A minibinder for ribosomal RNA large subunit methyltransferase H

The starting design is a three-helix, 69-residue minibinder set against bacterial ribosomal RNA large subunit methyltransferase H.

Target: MKICLLCVGRLSIGYLREGAADFEARLQRYLPVRIVELKEEKSGKNDAEYIRRQEGRRILEKIPAGSFVIALDERGRSVSSEKLAALLERHMMESTPELTLIIGGAYGLCDEVKQRADMLMSLSEMTLTHQMARLVLLEQLYRGFTIVRNEPYHNR

Starting design: GVEEAFRRWYRSPETGDEAYVAYNLGLFAAEYYAHDEDMPGEQRERGYNQALRVAARASREIRRRRRRS

Predicted starting complex, target first:
Amino acid sequence: MKICLLCVGRLSIGYLREGAADFEARLQRYLPVRIVELKEEKSGKNDAEYIRRQEGRRILEKIPAGSFVIALDERGRSVSSEKLAALLERHMMESTPELTLIIGGAYGLCDEVKQRADMLMSLSEMTLTHQMARLVLLEQLYRGFTIVRNEPYHNR
Amino acid sequence: GVEEAFRRWYRSPETGDEAYVAYNLGLFAAEYYAHDEDMPGEQRERGYNQALRVAARASREIRRRRRRS
């Protein structure tokens, strides 16, 4: 099984890039992980629906064939660290070829991306910016694998 | 500042206490929103208040666990 993270935008803040790189490197010890940064839509900046639609097209074009798709949405299903670990373990046991996780840009995800997703998931009850969401997602994925492997981190 | 708050959250999982991790995430998010000069004021205030509510809830859980230990 491998993980594909589709993110709209870049990490513009140095300490966020450092933290993301660290968790990504830790995740590589468990399975292949790749992060694909998609371009933000700059035109039509007063039209959130247009921006979401253009960014959505870029996302849909990059979803790997046959992958299980989890879209991050603040109104999605909230999962505990233990439930996320169970989800990861189930997909590994089922030999799922790829999990694709999607983080939208500043304006969120269009409806077509949400409809394509196999699951909508929430990382926190508060609104997270896309840069914070990437950090939190990477940390939560790493924590999930430490739980699956019964390694010190979650229970430490 | 904002980077200091980030690093406290970043190191908080080493404690193994999910409530402490949530507390520090809330404080980091609050600092981020408080210092984002490019964000509209209403959106910034809403994000800040949400982050503080998360931190406050987590803080109450930390205190509750300490009374039980």

Helix 1 rests F6 and W9 on a largely nonpolar target surface that includes Y15, L16, L135 and V136. Helices 2 and 3 meet target M132 and the loop from E125 to T129. All structures and binding effects described here are computed, not measured. Mutations are in the binder, and each variant is built on and compared with the current lead, initially the starting design.

1. F6N, E18D, Y32R and V54K together are a large predicted loss for binding. The variant has no reliable pose. Binder F6, Y32 and V54 lay against mostly nonpolar target residues, including L135, M132 and M126, which probably suit polar replacements poorly.

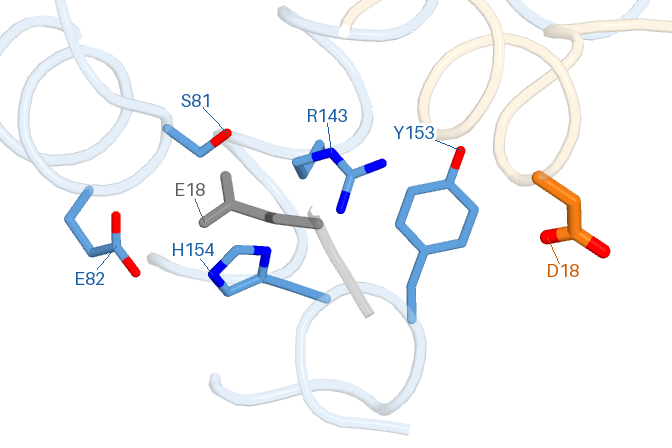
E18D near target S81, E82 and H154, overlaid on the lead's pose, with the old side chain gray, the new one orange and target residues blue. Throughout, dashed lines are the polar contacts of just the one model drawn; the text follows the consensus of the predictions, so the two can differ.

2. The sequence containing E3L, F6Y, Y33L and R57Q is predicted to bind much more loosely. Its placement is uncertain. The mutations remove Y33's hydroxyl, presumably its link to the target T127 backbone, and the charge that paired R57 with target E125.

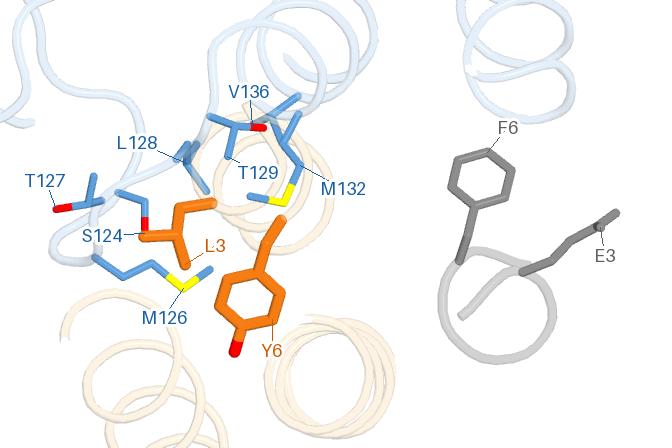
F6Y and E3L overlaid on the lead's pose, with target M126, T127 and M132 drawn.

3. F6V with Y10E is expected to weaken binding sharply. No dependable pose emerges. Valine may be too short to reach F6's target partners, while glutamate brings a negative charge to where Y10 hydrogen-bonded with target D22.

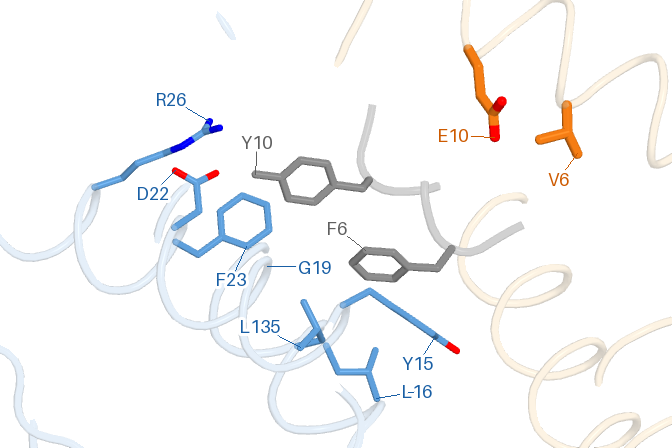
F6V and Y10E overlaid on the lead's pose, near target Y15, D22 and L135.

4. E3D, W9R, Y10F and E14Q amount to a major predicted loss. The binder cannot be placed with confidence. Arginine is a plausible cause, since it puts a charge where W9 covered target L135 and V136.

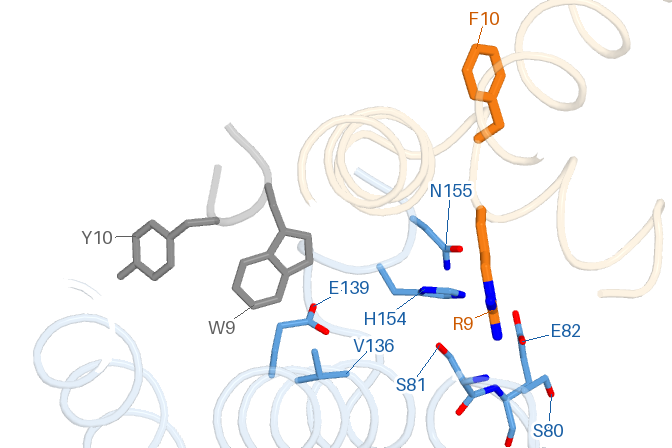
W9R and Y10F overlaid on the lead's pose, with target V136 and E139 drawn.

5. With F6S and A51E, the modelled binder holds the target far more loosely. The pose is again unresolved. A51 only grazed target M126, so exchanging the F6 ring for a small polar group seems the likelier cause.

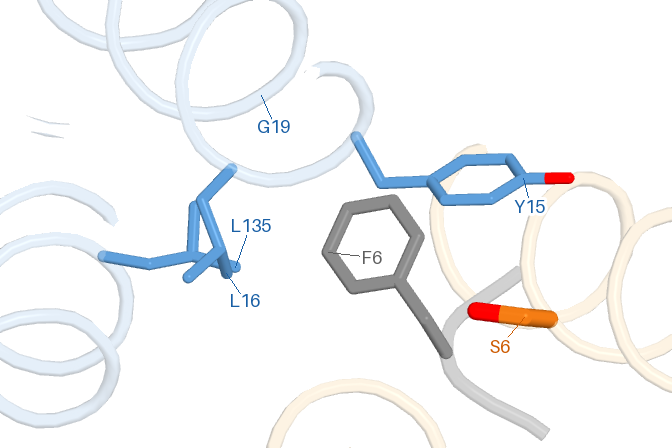
F6S with target Y15, L16, G19 and L135.

6. P13G with G16H is expected to weaken binding greatly. No trustworthy pose remains. P13 lay against target Y153, and loop residue G16 made a backbone hydrogen bond with target R156. Moving glycine between these positions may disturb the turn after helix 1.

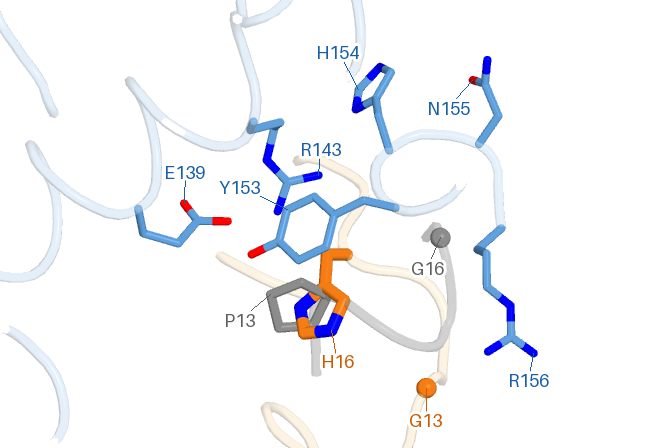
G16H and P13G overlaid on the lead's pose, near target Y153 and R156.

7. W9Y, V21I, E31V and V54N are computed to be a large loss. The binder's position is ill defined. V21 and E31 had little target contact, which points tentatively to the smaller ring at 9 or the polar group facing target M126 at 54.

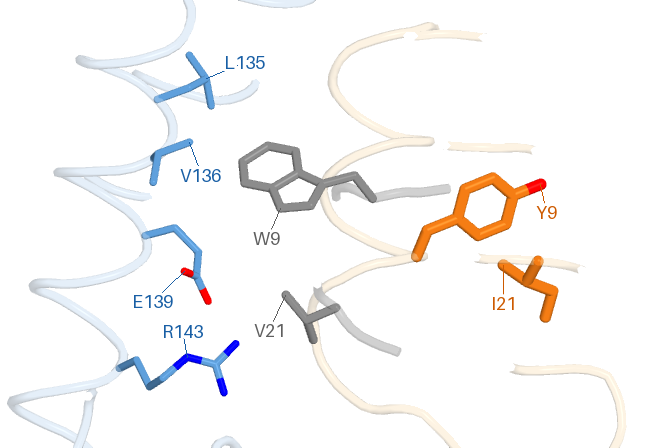
W9Y and V21I overlaid on the lead's pose, near target L135, V136 and R143.

8. The sequence containing Y32F and R57K is predicted to bind much more tightly. In helix 2, F32 keeps the tyrosine's contacts with target I13, T129 and M132 and adds L16. In helix 3, K57 preserves the salt bridge to target E125. Shedding a hydroxyl in a nonpolar site may explain the gain, although neither mutation is tested alone. This variant becomes the current lead.

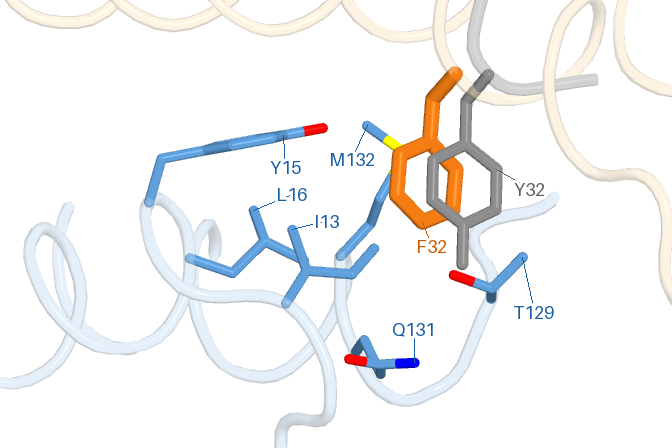
Y32F with target I13, L16, T129 and M132.

9. E18F with A51Y is expected to weaken binding severely. The pose becomes unreliable. E18 lay against target H154 and R156, and A51 at the edge of target M126. Either site may lack room for a ring.

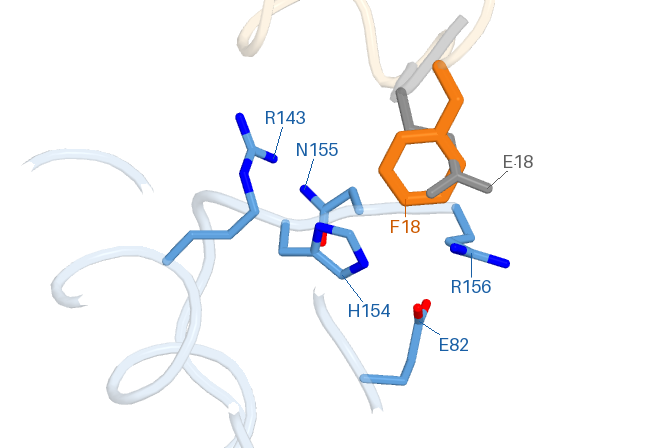
E18F with target E82, H154 and R156.

10. V21H with F32Y is a large predicted loss. H21 gains a hydrogen bond to target E139, but the restored tyrosine loses target L16, and binder W9 leaves target F23. This fits a preference for phenylalanine at 32, though histidine may share the blame.

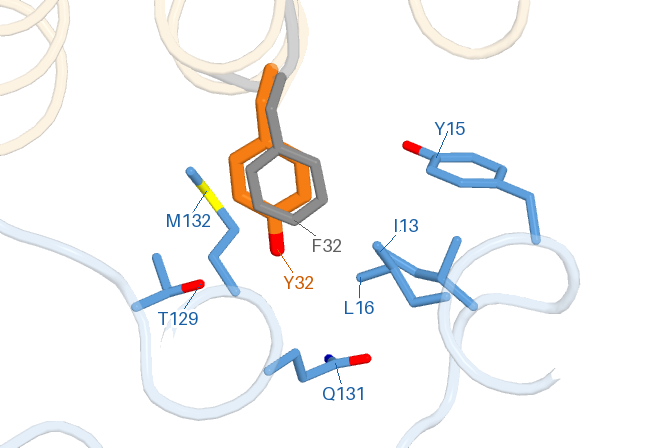
F32Y with target I13, L16 and M132.

11. The sequence containing F6E, P13E, F32H and Y33M is predicted to bind far more loosely. It finds no convincing pose. Both phenylalanines give way to polar residues at nonpolar sites, and methionine has no hydroxyl to offer the target T127 backbone.

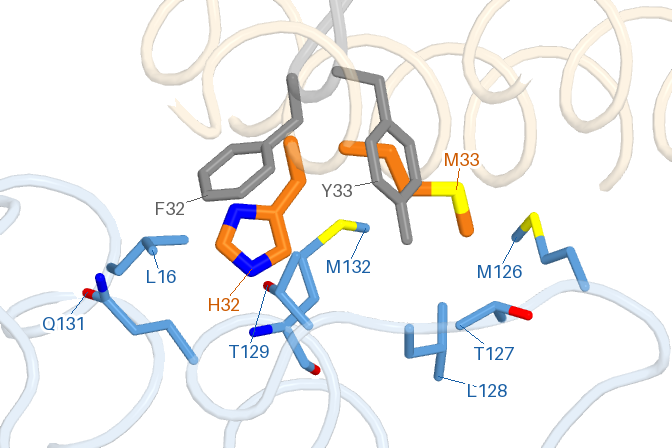
F32H and Y33M overlaid on the lead's pose, near target L16, T127 and M132.

12. W9Y, Y10M, E18A and Q50E are expected to weaken binding substantially. Y9 keeps target L135 but loses F23 and E139. M10 gives up hydrogen bonds to target D22 and R26, and A18 loses its hold on target H154 through R156. E50 retains the glutamine's contacts, so the cost probably lies among the other mutations.

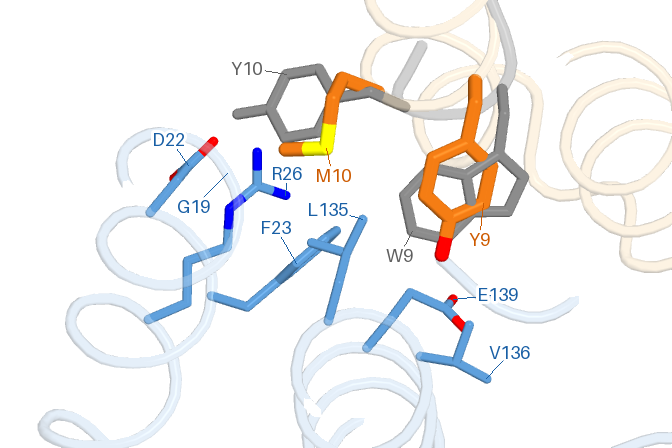
Y10M and W9Y with target D22, F23, L135 and E139.

13. Y10M with P13L is a predicted gain for binding. M10 trades the tyrosine's hydrogen bonds for contact with target L135, while L13 leaves target Y153 for F23 and E139. The two flexible nonpolar side chains may fit this face better as a pair, and the hydrogen bonds at 10 appear dispensable. Both mutations join the current lead.

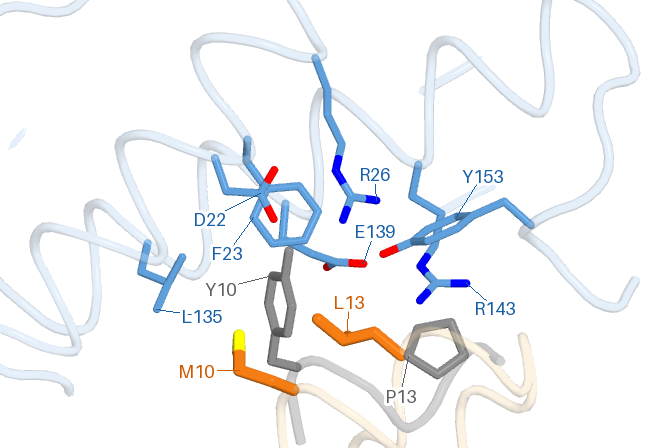
P13L and Y10M with target F23, L135, E139 and Y153.

14. With L13V, A29I, M39H and Q50L, the binder is predicted to bind more loosely. I29 adds contact with target L128 and M132, and H39 stays peripheral. However, V13 exchanges target E139 for Y153, and L50 loses the hydrogen bonds to target T127, which may outweigh the added packing.

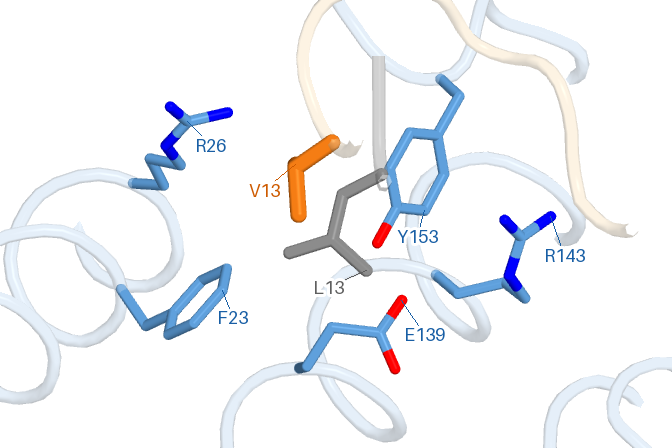
L13V with target F23, E139 and Y153.

15. D17S, V21R, G47Q and Q50E are expected to improve binding. R21 lies along target R143, despite their like charges, and hydrogen-bonds to the target N155 backbone. Q47 adds contact with target T127, E50 keeps the hydrogen bonds there, and S17 stays marginal. The longer reach at 21 and 47 may account for the gain. All four mutations enter the current lead.

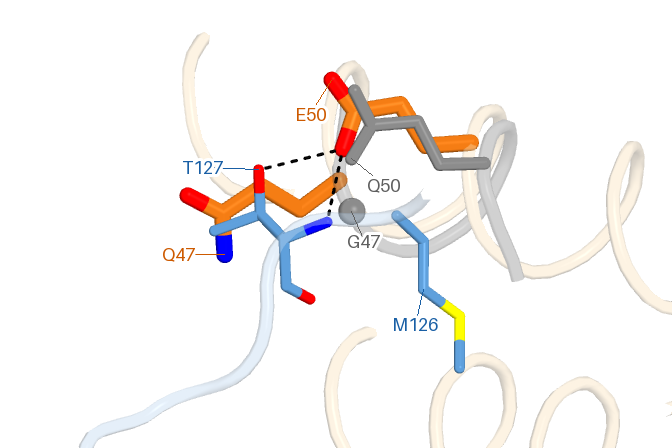
Q50E and G47Q with target M126 and T127.

16. L13Y, E14A, G16Y and R21Y are a large computed loss. Y16 and Y21 form hydrogen bonds to target E82 and E139, respectively. However, Y13 loses target F23, A14 drops a salt bridge to target R26, and Y21 leaves target R143 and N155. The new contacts apparently do not repay these losses.

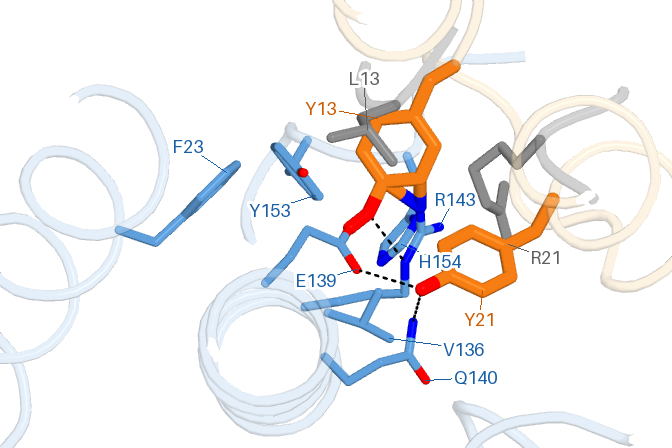
L13Y and R21Y with target F23, E139, Q140 and R143.

17. The sequence containing F6M, L13V, F32N and E50D is predicted to bind much more loosely. No credible pose is found. Both phenylalanine rings are gone, and aspartate may be too short to reach target T127.

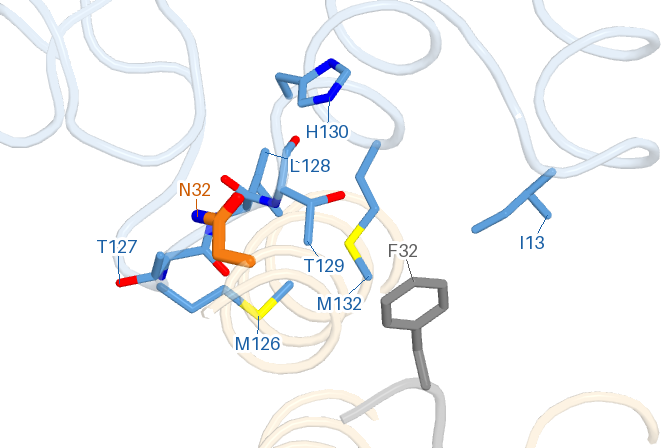
F32N overlaid on the lead's pose, near target I13, T129 and M132.

The best design overall is variant 15, which carries Y10M, P13L, D17S, V21R, Y32F, G47Q, Q50E and R57K. It has a confidently modelled interface and is predicted to bind far better than the starting design.

Final design: GVEEAFRRWMRSLETGSEAYRAYNLGLFAAEFYAHDEDMPGEQRERQYNEALRVAAKASREIRRRRRRS

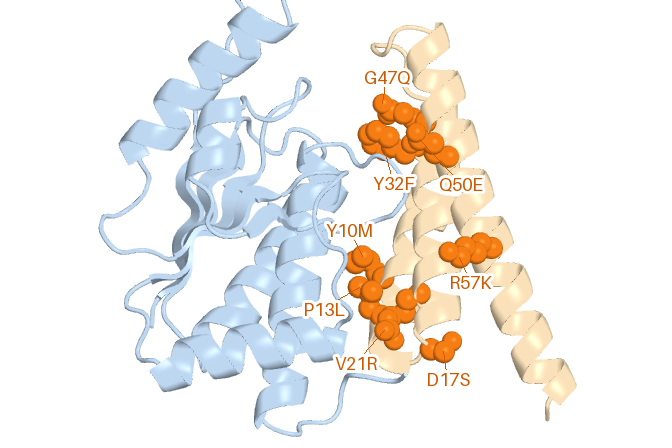
The final complex, with the target pale blue, the binder pale orange and side chains that differ from the start as orange spheres.

The predictions favor a nonpolar core with polar contacts at its edges, although every variant combines mutations, so single-position preferences are inferences. In helix 1, they favor F6 against target Y15, L16 and L135, W9 against target L135 and V136, and medium-sized nonpolar residues at 10 and 13. In helix 2, F32 suits target I13 and M132, while the unvaried L25 and F28 extend the nonpolar surface.

At the edges, the models favor Y33 and glutamine or glutamate at 50 for hydrogen bonds to target T127, with Q47 alongside. They also favor a positive charge at 57 opposite target E125, and E14, E18 and R21 along the target's C-terminal loop.

Every variant that replaces F6, W9, G16, E18 or Y33 is predicted to bind much worse. The predictions also argue against polar side chains at 32 or 54, bulky or charged ones at 51, and nonpolar or shorter ones at 50.